The target is L-dopachrome isomerase from a Verrucomicrobiota bacterium.

Target sequence: MPYLLIRTNRQISEAEQSSLLAEASQIVATSLAKPEKYVMVGYEPTSALVFDSKPDPAVFLDLRSIGIPEPARKTIAGALAKCMVERLDVSADRVYLVMTDVPAKHWGQGETTFG

Starting nanobody, numbered sequentially along the chain: EVQLVESGGGLVRAGGSLRLSCAASLRVDPETRVTMGWFRQDPGKEREFVAAILLKYDIPSYPDSVKGRFTISKDNARNAVYLQMNNLKPEDTAVYYCAVKLYDLRRVISKYYWGQGTQVTVSS

The predicted pose of the binder on its target:
Amino acid sequence: MPYLLIRTNRQISEAEQSSLLAEASQIVATSLAKPEKYVMVGYEPTSALVFDSKPDPAVFLDLRSIGIPEPARKTIAGALAKCMVERLDVSADRVYLVMTDVPAKHWGQGETTFG
Amino acid sequence: EVQLVESGGGLVRAGGSLRLSCAASLRVDPETRVTMGWFRQDPGKEREFVAAILLKYDIPSYPDSVKGRFTISKDNARNAVYLQMNNLKPEDTAVYYCAVKLYDLRRVISKYYWGQGTQVTVSS
């Protein structure tokens, strides 16, 4: 169960948001070899975000998943960063990703857990 | 319109190698993402995923049954995708189909196209 949250101070149109979410979902599903039907992606613009003491465009990506294999991590990071640069018009050095490998028993769905 | 040409199948002894090739004629707009890959099928069974690569990001994907033995790659100059199959086993015997998934990011719809299939036979 992957979840990707895209936080940024870049505001984009609804159509661009839809394309961004669709592409990010495909990158995550493919990179983790998981069915895309289990991938959740959110876009959360913020009114204020500062990095390096500057309000310039920046992106913080939070990826959580049951299983993030070591060999996939650099590939996921590179692909998501490229996607953010192209779709959000941000500099690559202002895109950051945190990846959290979550045990199945810590992931709830409905009234139960996966573990 | 998408046309696929597969090649590279044949007969090989267990432990051997084969390289499958799939050339695609693709004309897609910038908001379409292309995944190319391979599925295989024994008679009377459903098609089984073998390998795929998301072309824009060069991201390969494999099931556990072939991981470490099969490698998918692309050749931008020839507009082709290759499946290198090493350490082949009799259970890898199947018809291998090249597949293309076109994903329209604006409409959020996928279309799939299939090749004609190429026979791979692994003898013990």

All structures and binding effects described here were computed, not measured.

## Candidate 1: S61P

The first swap put proline in CDR2 at S61, which grazed the target's T30 and A33. Relative to the starting design, S61P seemed to strongly disfavor predicted complex formation. No reliable pose emerged, perhaps because proline constrained the backbone.

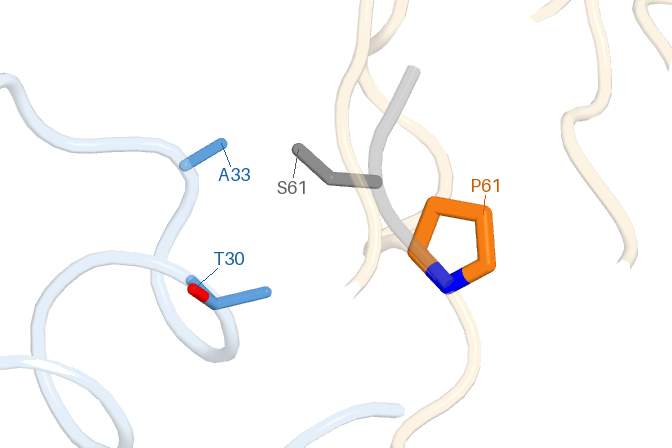
S61P is shown with the old side chain in gray, the new in orange, and target residues T30 and A33 in blue. Each close-up shows one of several predicted models, with close polar atoms joined by dashes; the discussion ignores those that don't recur across predictions.

## Candidate 2: Y57T

Threonine replaced CDR2's Y57, which hydrogen-bonded to target E23 and packed against E23, I27, A79 and K82. Binding was expected to be far weaker than the current lead's. The complex could not be modelled confidently; threonine was probably too short to span these helical residues.

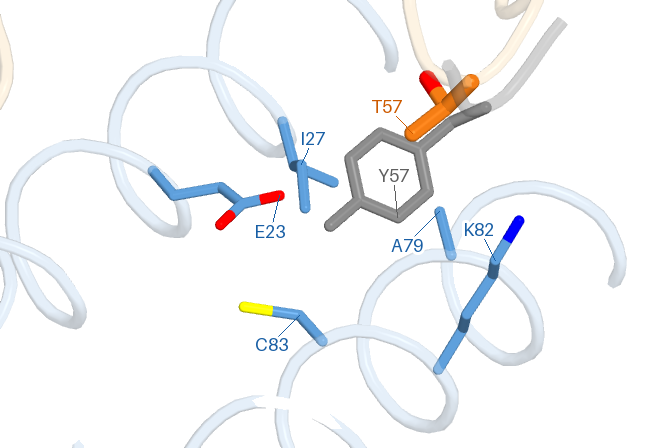
Y57T is shown with target E23, I27, A79, K82 and C83.

## Candidate 3: Y57I

The same tyrosine, lying between target E23 and K82, became isoleucine. With Y57I, predicted binding weakened sharply. Again there was no dependable pose, suggesting that hydrophobicity alone could not replace tyrosine.

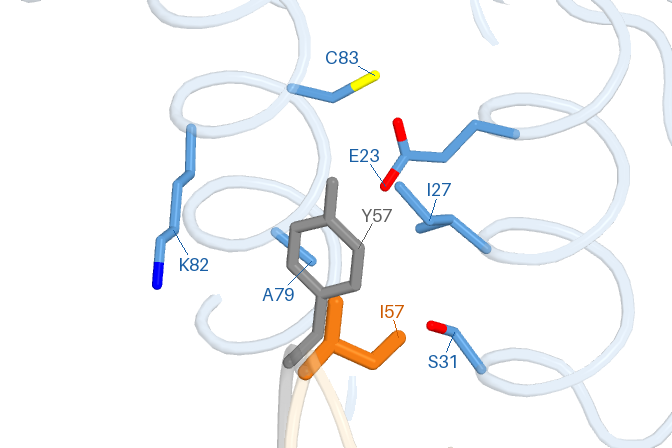
Y57I appears among target residues including E23, I27, A79 and K82.

## Candidate 4: K56Y

Tyrosine replaced CDR2's K56, which formed a salt bridge with target E86. The swap was predicted to favor complex formation, and this candidate became the current lead.

Y56 hydrogen-bonded to E86 and packed against both it and target K82, so the ring probably added contact surface while keeping a polar link. Elsewhere, binder S61 engaged target T30 and binder K101 paired with target E36, although binder R33 lost its packing against target E23.

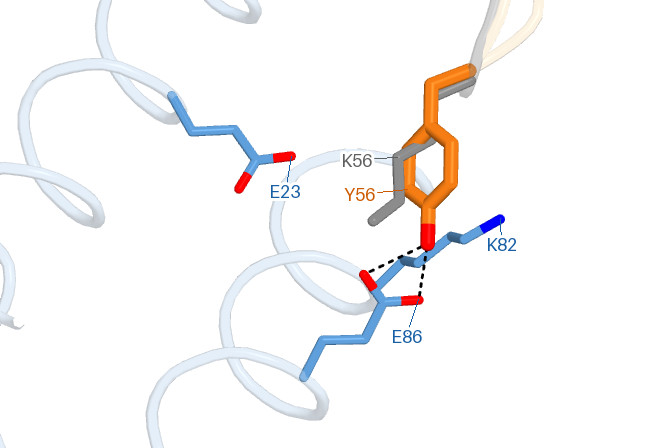
K56Y is shown with target E23, K82 and E86.

## Candidate 5: D58G

CDR2's D58, which had no stable target contact, became glycine. Expected binding was weaker than the current lead's. Glycine made no stable contact either, and binder V108 lost its packing against target A22. Added loop flexibility may have been responsible.

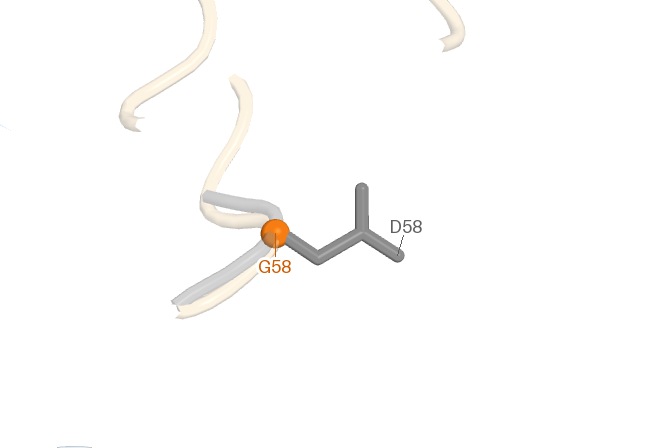
D58G is shown with no target residue near enough to draw.

## Candidate 6: Y56R

Arginine replaced the binder's Y56, which lay against target K82 and E86. With Y56R, modelled binding weakened. R56 formed salt bridges with target E23 and E86 and a backbone hydrogen bond to K82, but the contacts gained by binder S61 and K101 disappeared. Aromatic packing apparently suited this position better than positive charge.

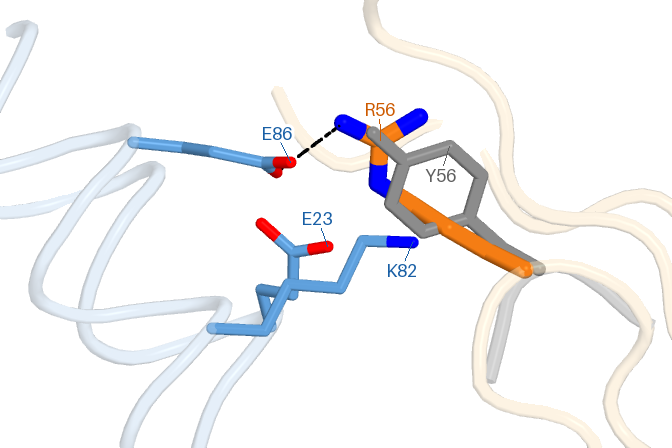
Y56R appears beside target E23, K82 and E86.

## Candidate 7: S61G and Y103H

Glycine replaced binder S61, which touched target T30 and hydrogen-bonded to its backbone, while histidine replaced CDR3's Y103, which rested on target A22 and Q26. Together, the swaps were predicted to disfavor complex formation.

G61 only brushed the target, and H103 hydrogen-bonded to and packed against Q26 but left A22. Binder I59 also lost T30, though new packing appeared at target A33 and C83. Either swap could have caused the decline.

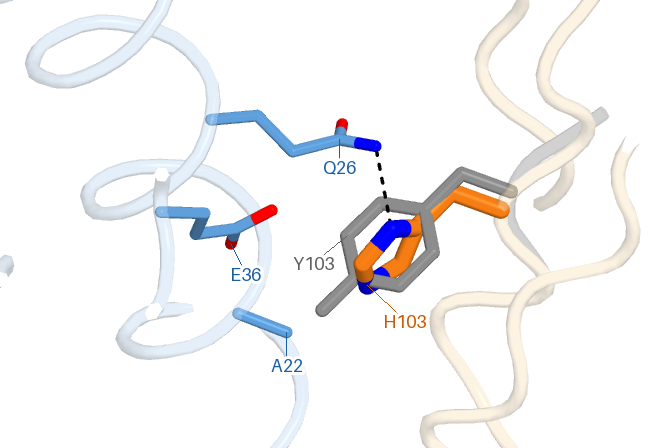
Y103H is shown with target A22, Q26 and E36.

## Candidate 8: K101Y

CDR3's K101, the salt-bridge partner of target E36, became tyrosine. This variant was expected to bind more weakly than the current lead. Y101 only skimmed target Q26, and binder V108 lost contact with target A22. Losing the charge pair was the likely cost.

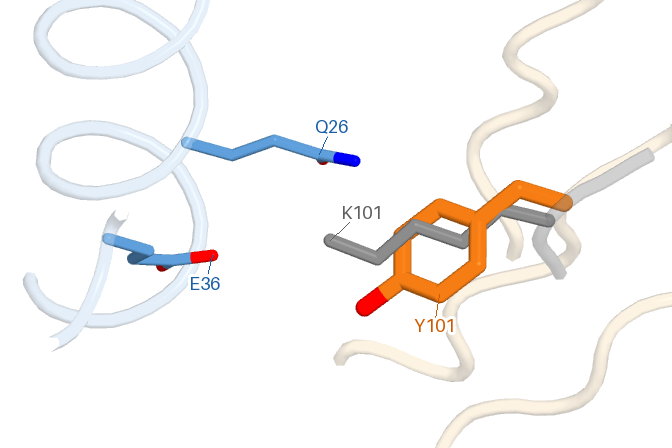
K101Y appears with target Q26 and E36.

## Candidate 9: E31D and Y103K

Aspartate replaced CDR1's E31, which paired with target R87, and lysine replaced binder Y103 over target A22 and Q26. With both swaps, predicted binding improved, and they were carried forward.

D31 kept the salt bridge. K103 preserved the packing while adding a hydrogen bond to A22's backbone and a salt bridge with target E36. Its flexible chain may have fitted better than a ring, but neither swap was tested alone.

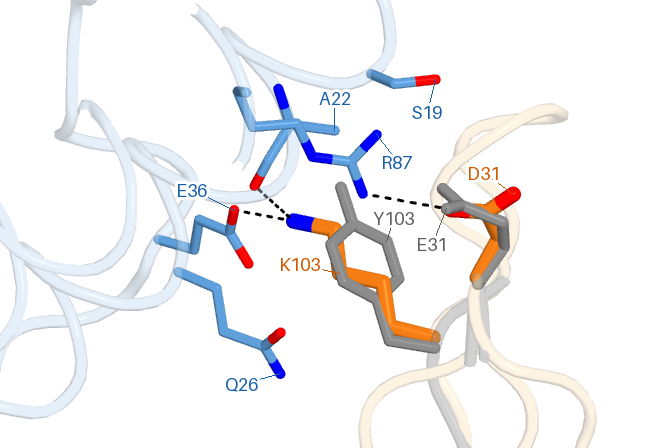
Y103K and E31D are shown with target S19, A22, Q26, E36 and R87.

## Candidate 10: D58G

Binder D58, still without a lasting target contact, became glycine in the new lead. In the model, the swap again seemed to disfavor complex formation. G58 found no partner, and binder L105 gained packing against target S19, so the contacts did not explain the result.

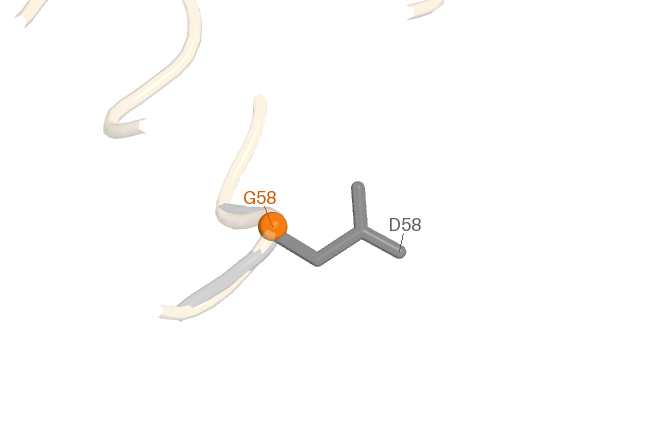
D58G appears with no target residue within drawing range.

## Candidate 11: Y57N and S61R

Asparagine replaced binder Y57 and arginine replaced binder S61, the hydrogen-bond partners of target E23 and T30 respectively. Expected binding fell far below the current lead's. No credible pose remained. Losing the tyrosine may have been enough, although arginine's share was unknown.

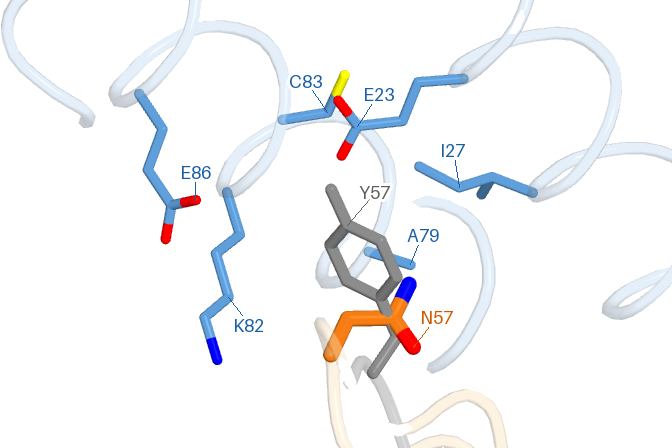
Y57N is shown among target residues including E23, I27, A79 and K82.

## Candidate 12: Y56G and Y57I

The binder's adjacent tyrosines, which together covered target E23, I27, A79, K82 and E86, became glycine and isoleucine. With this pair, predicted binding weakened greatly. The nanobody could not be placed reliably, as with Y57I alone, so little could be inferred about glycine.

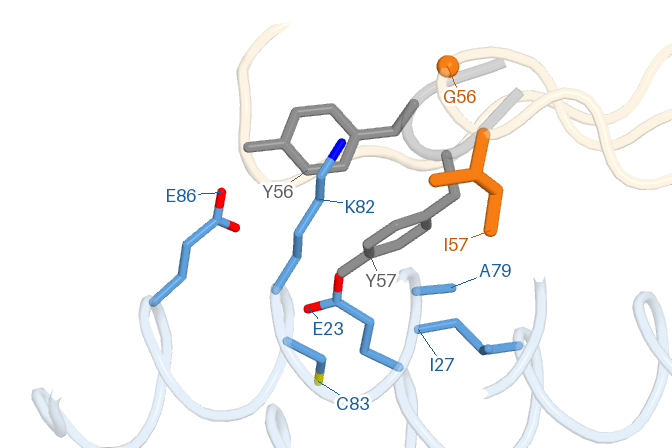
Y57I and Y56G appear with target E23, I27, A79, K82, C83 and E86.

## Candidate 13: L105R

Arginine replaced CDR3's L105, which packed against target A22 and E23 and made a backbone hydrogen bond to S19. Relative to the current lead, L105R was predicted to disfavor complex formation.

R105 formed a salt bridge with E23 but sat near the target's positive R87, which lost its pairing with binder D31. Neither R105 nor binder K103 packed against A22. Repulsion and lost packing probably outweighed the gains, which included contacts at target I27 and C83.

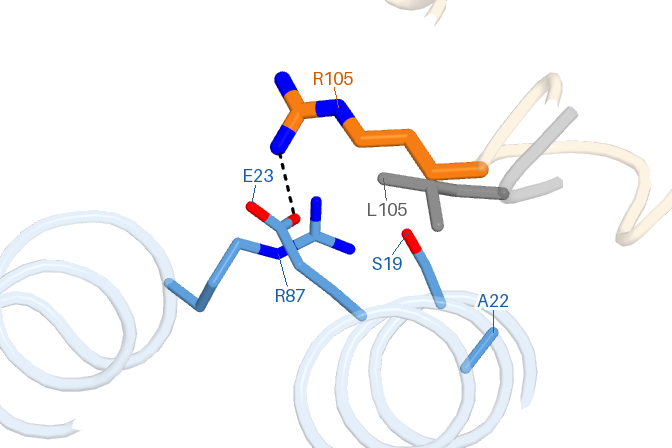
L105R is shown with target S19, A22, E23 and R87.

## Candidate 14: T35Q and L54Q

Glutamine replaced both CDR1's T35, which hydrogen-bonded to target Q26, and CDR2's L54, which lay against target Q26, I27 and T30. Binding was expected to be far weaker than the current lead's. Q35 merely grazed T30, while Q54 hydrogen-bonded to Q26 without leucine's packing. Lost hydrophobic contact was a plausible cause, but the swaps were not separated.

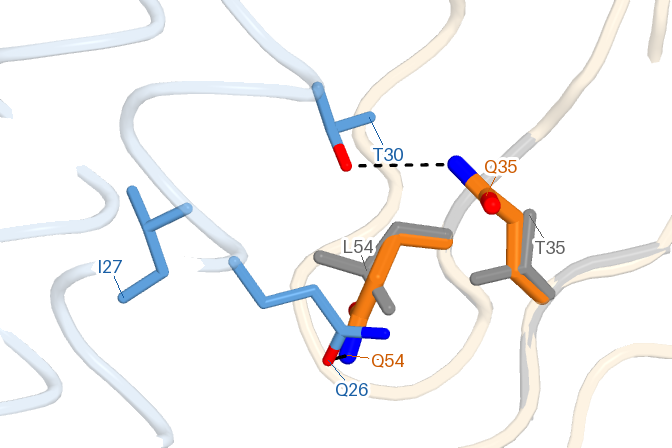
L54Q and T35Q appear with target Q26, I27 and T30.

## Candidate 15: T35V and Y57R

Binder T35 and Y57, hydrogen-bonded to target Q26 and E23 respectively, became valine and arginine. With these swaps, computed binding dropped steeply. No trustworthy pose was found. Both hydroxyls were gone, and arginine may have been ill suited to the target's nonpolar I27 and A79.

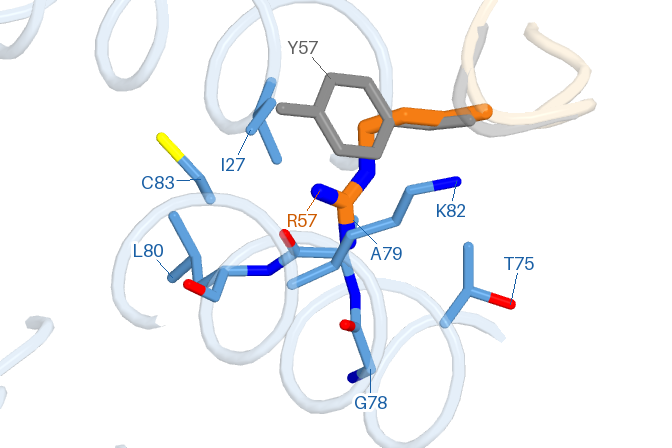
Y57R is overlaid on the earlier design's pose, near target residues including I27, T75, A79 and K82.

## Candidate 16: Y57F

Phenylalanine replaced binder Y57, keeping the ring but removing the hydroxyl available to target E23. The swap was predicted to strongly disfavor complex formation. Even this small change left the pose uncertain, suggesting that the position needed the hydrogen bond along with the ring.

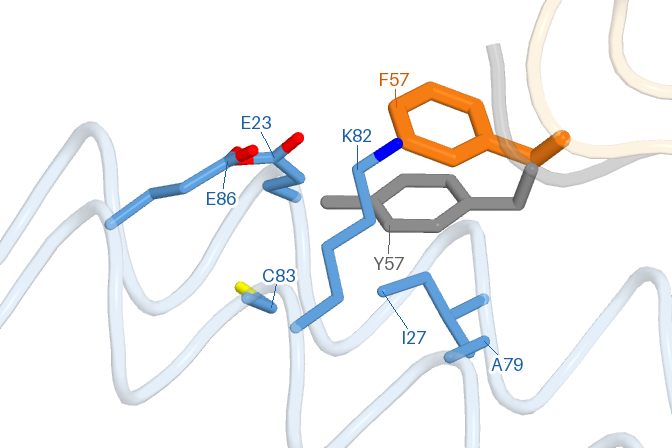
Y57F is overlaid on the earlier design's pose, near target residues including E23, I27, A79 and K82.

## Candidate 17: D31N

Neutral asparagine replaced binder D31, which paired with target R87. Expected binding was on par with the current lead's, and the swap was not kept. N31 had no persistent target contact, so the salt bridge probably contributed little.

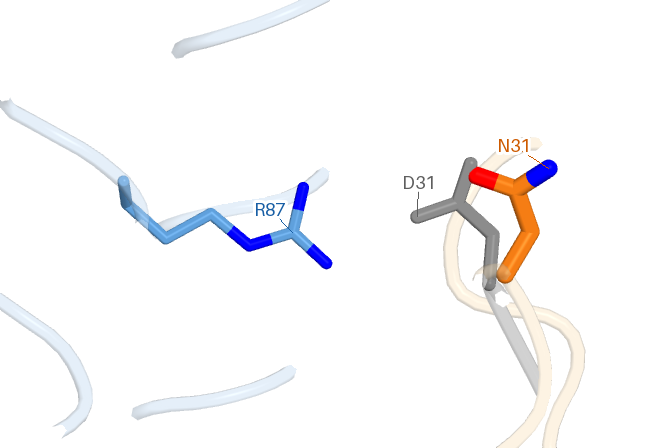
D31N is shown with target R87.

## Candidate 18: R33N and Y57H

CDR1's R33, which formed a salt bridge with target E23 near the like-charged R87, became asparagine, and binder Y57, another E23 partner, became histidine. With both swaps, predicted binding weakened severely. No convincing pose emerged, possibly because two links to E23 were disturbed at once.

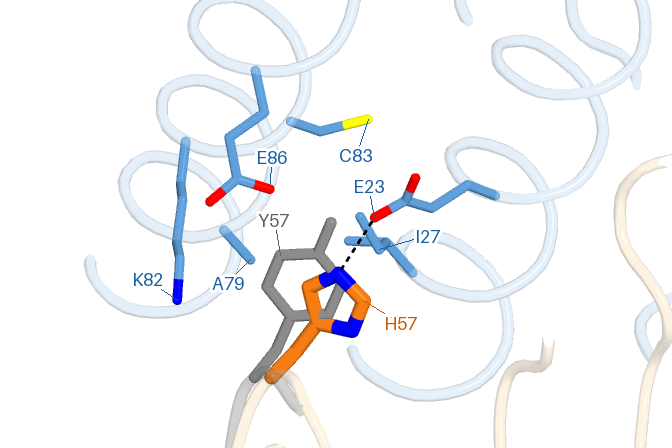
Y57H appears among target residues including E23, I27, A79 and K82.

## Candidate 19: K103L

Leucine replaced binder K103, which packed against target A22 and Q26, hydrogen-bonded to A22's backbone and paired with E36. Relative to the current lead, K103L was predicted to favor complex formation, and it was kept.

L103 retained the packing without either polar link, and binder V108 gained contact with target S18. Nonpolar fit apparently mattered more here, perhaps because lysine's interactions scarcely repaid the cost of shedding water.

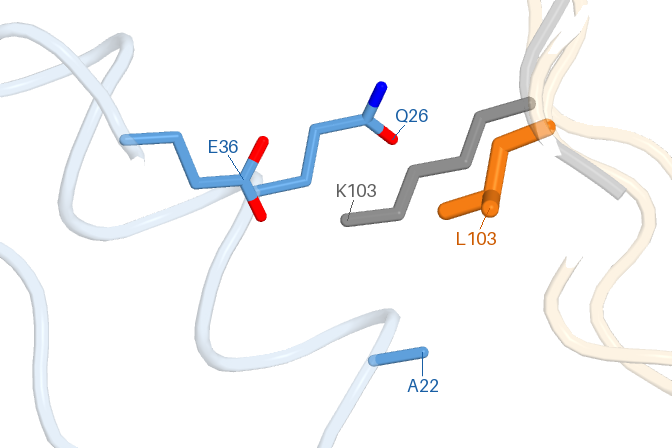
K103L is shown with target A22, Q26 and E36.

## The final design

Candidate 19 was the best overall, carrying E31D, K56Y and Y103L, and was predicted to bind far better than the starting nanobody.

Final sequence: EVQLVESGGGLVRAGGSLRLSCAASLRVDPDTRVTMGWFRQDPGKEREFVAAILLYYDIPSYPDSVKGRFTISKDNARNAVYLQMNNLKPEDTAVYYCAVKLLDLRRVISKYYWGQGTQVTVSS

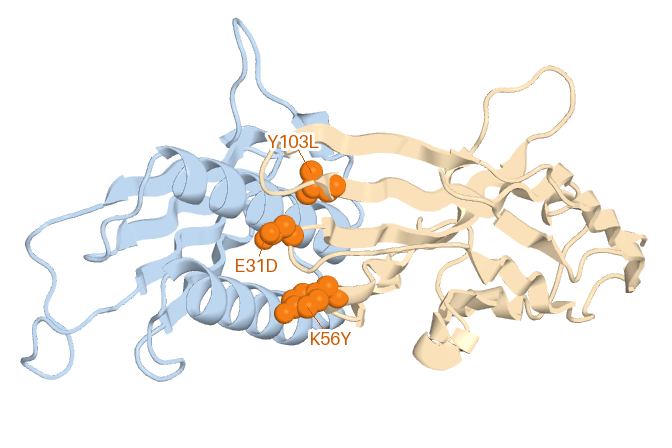
The final complex is shown with the target in pale blue, the binder in pale orange, and side chains that differ from the start as orange spheres.

## What this target wants

The predictions favored a binder that packed CDR2 and CDR3 against the target's helices. Above all, they favored tyrosine at binder position 57, hydrogen-bonded to target E23 and lying against I27, A79 and K82. They also preferred tyrosine at 56 beside target K82 and E86, leucines at 103 and 105 around target A22, and lysine at 101 opposite target E36. Support for the binder's hydrophobic L54 and small, polar T35 and S61 was less direct, coming mostly from paired swaps, while charge at 31 seemed dispensable.

The predictions argued against replacing binder Y57, even with phenylalanine, and against proline at 61, glycine at 58, or arginine at 56 or 105, where salt bridges did not appear to make up for lost packing.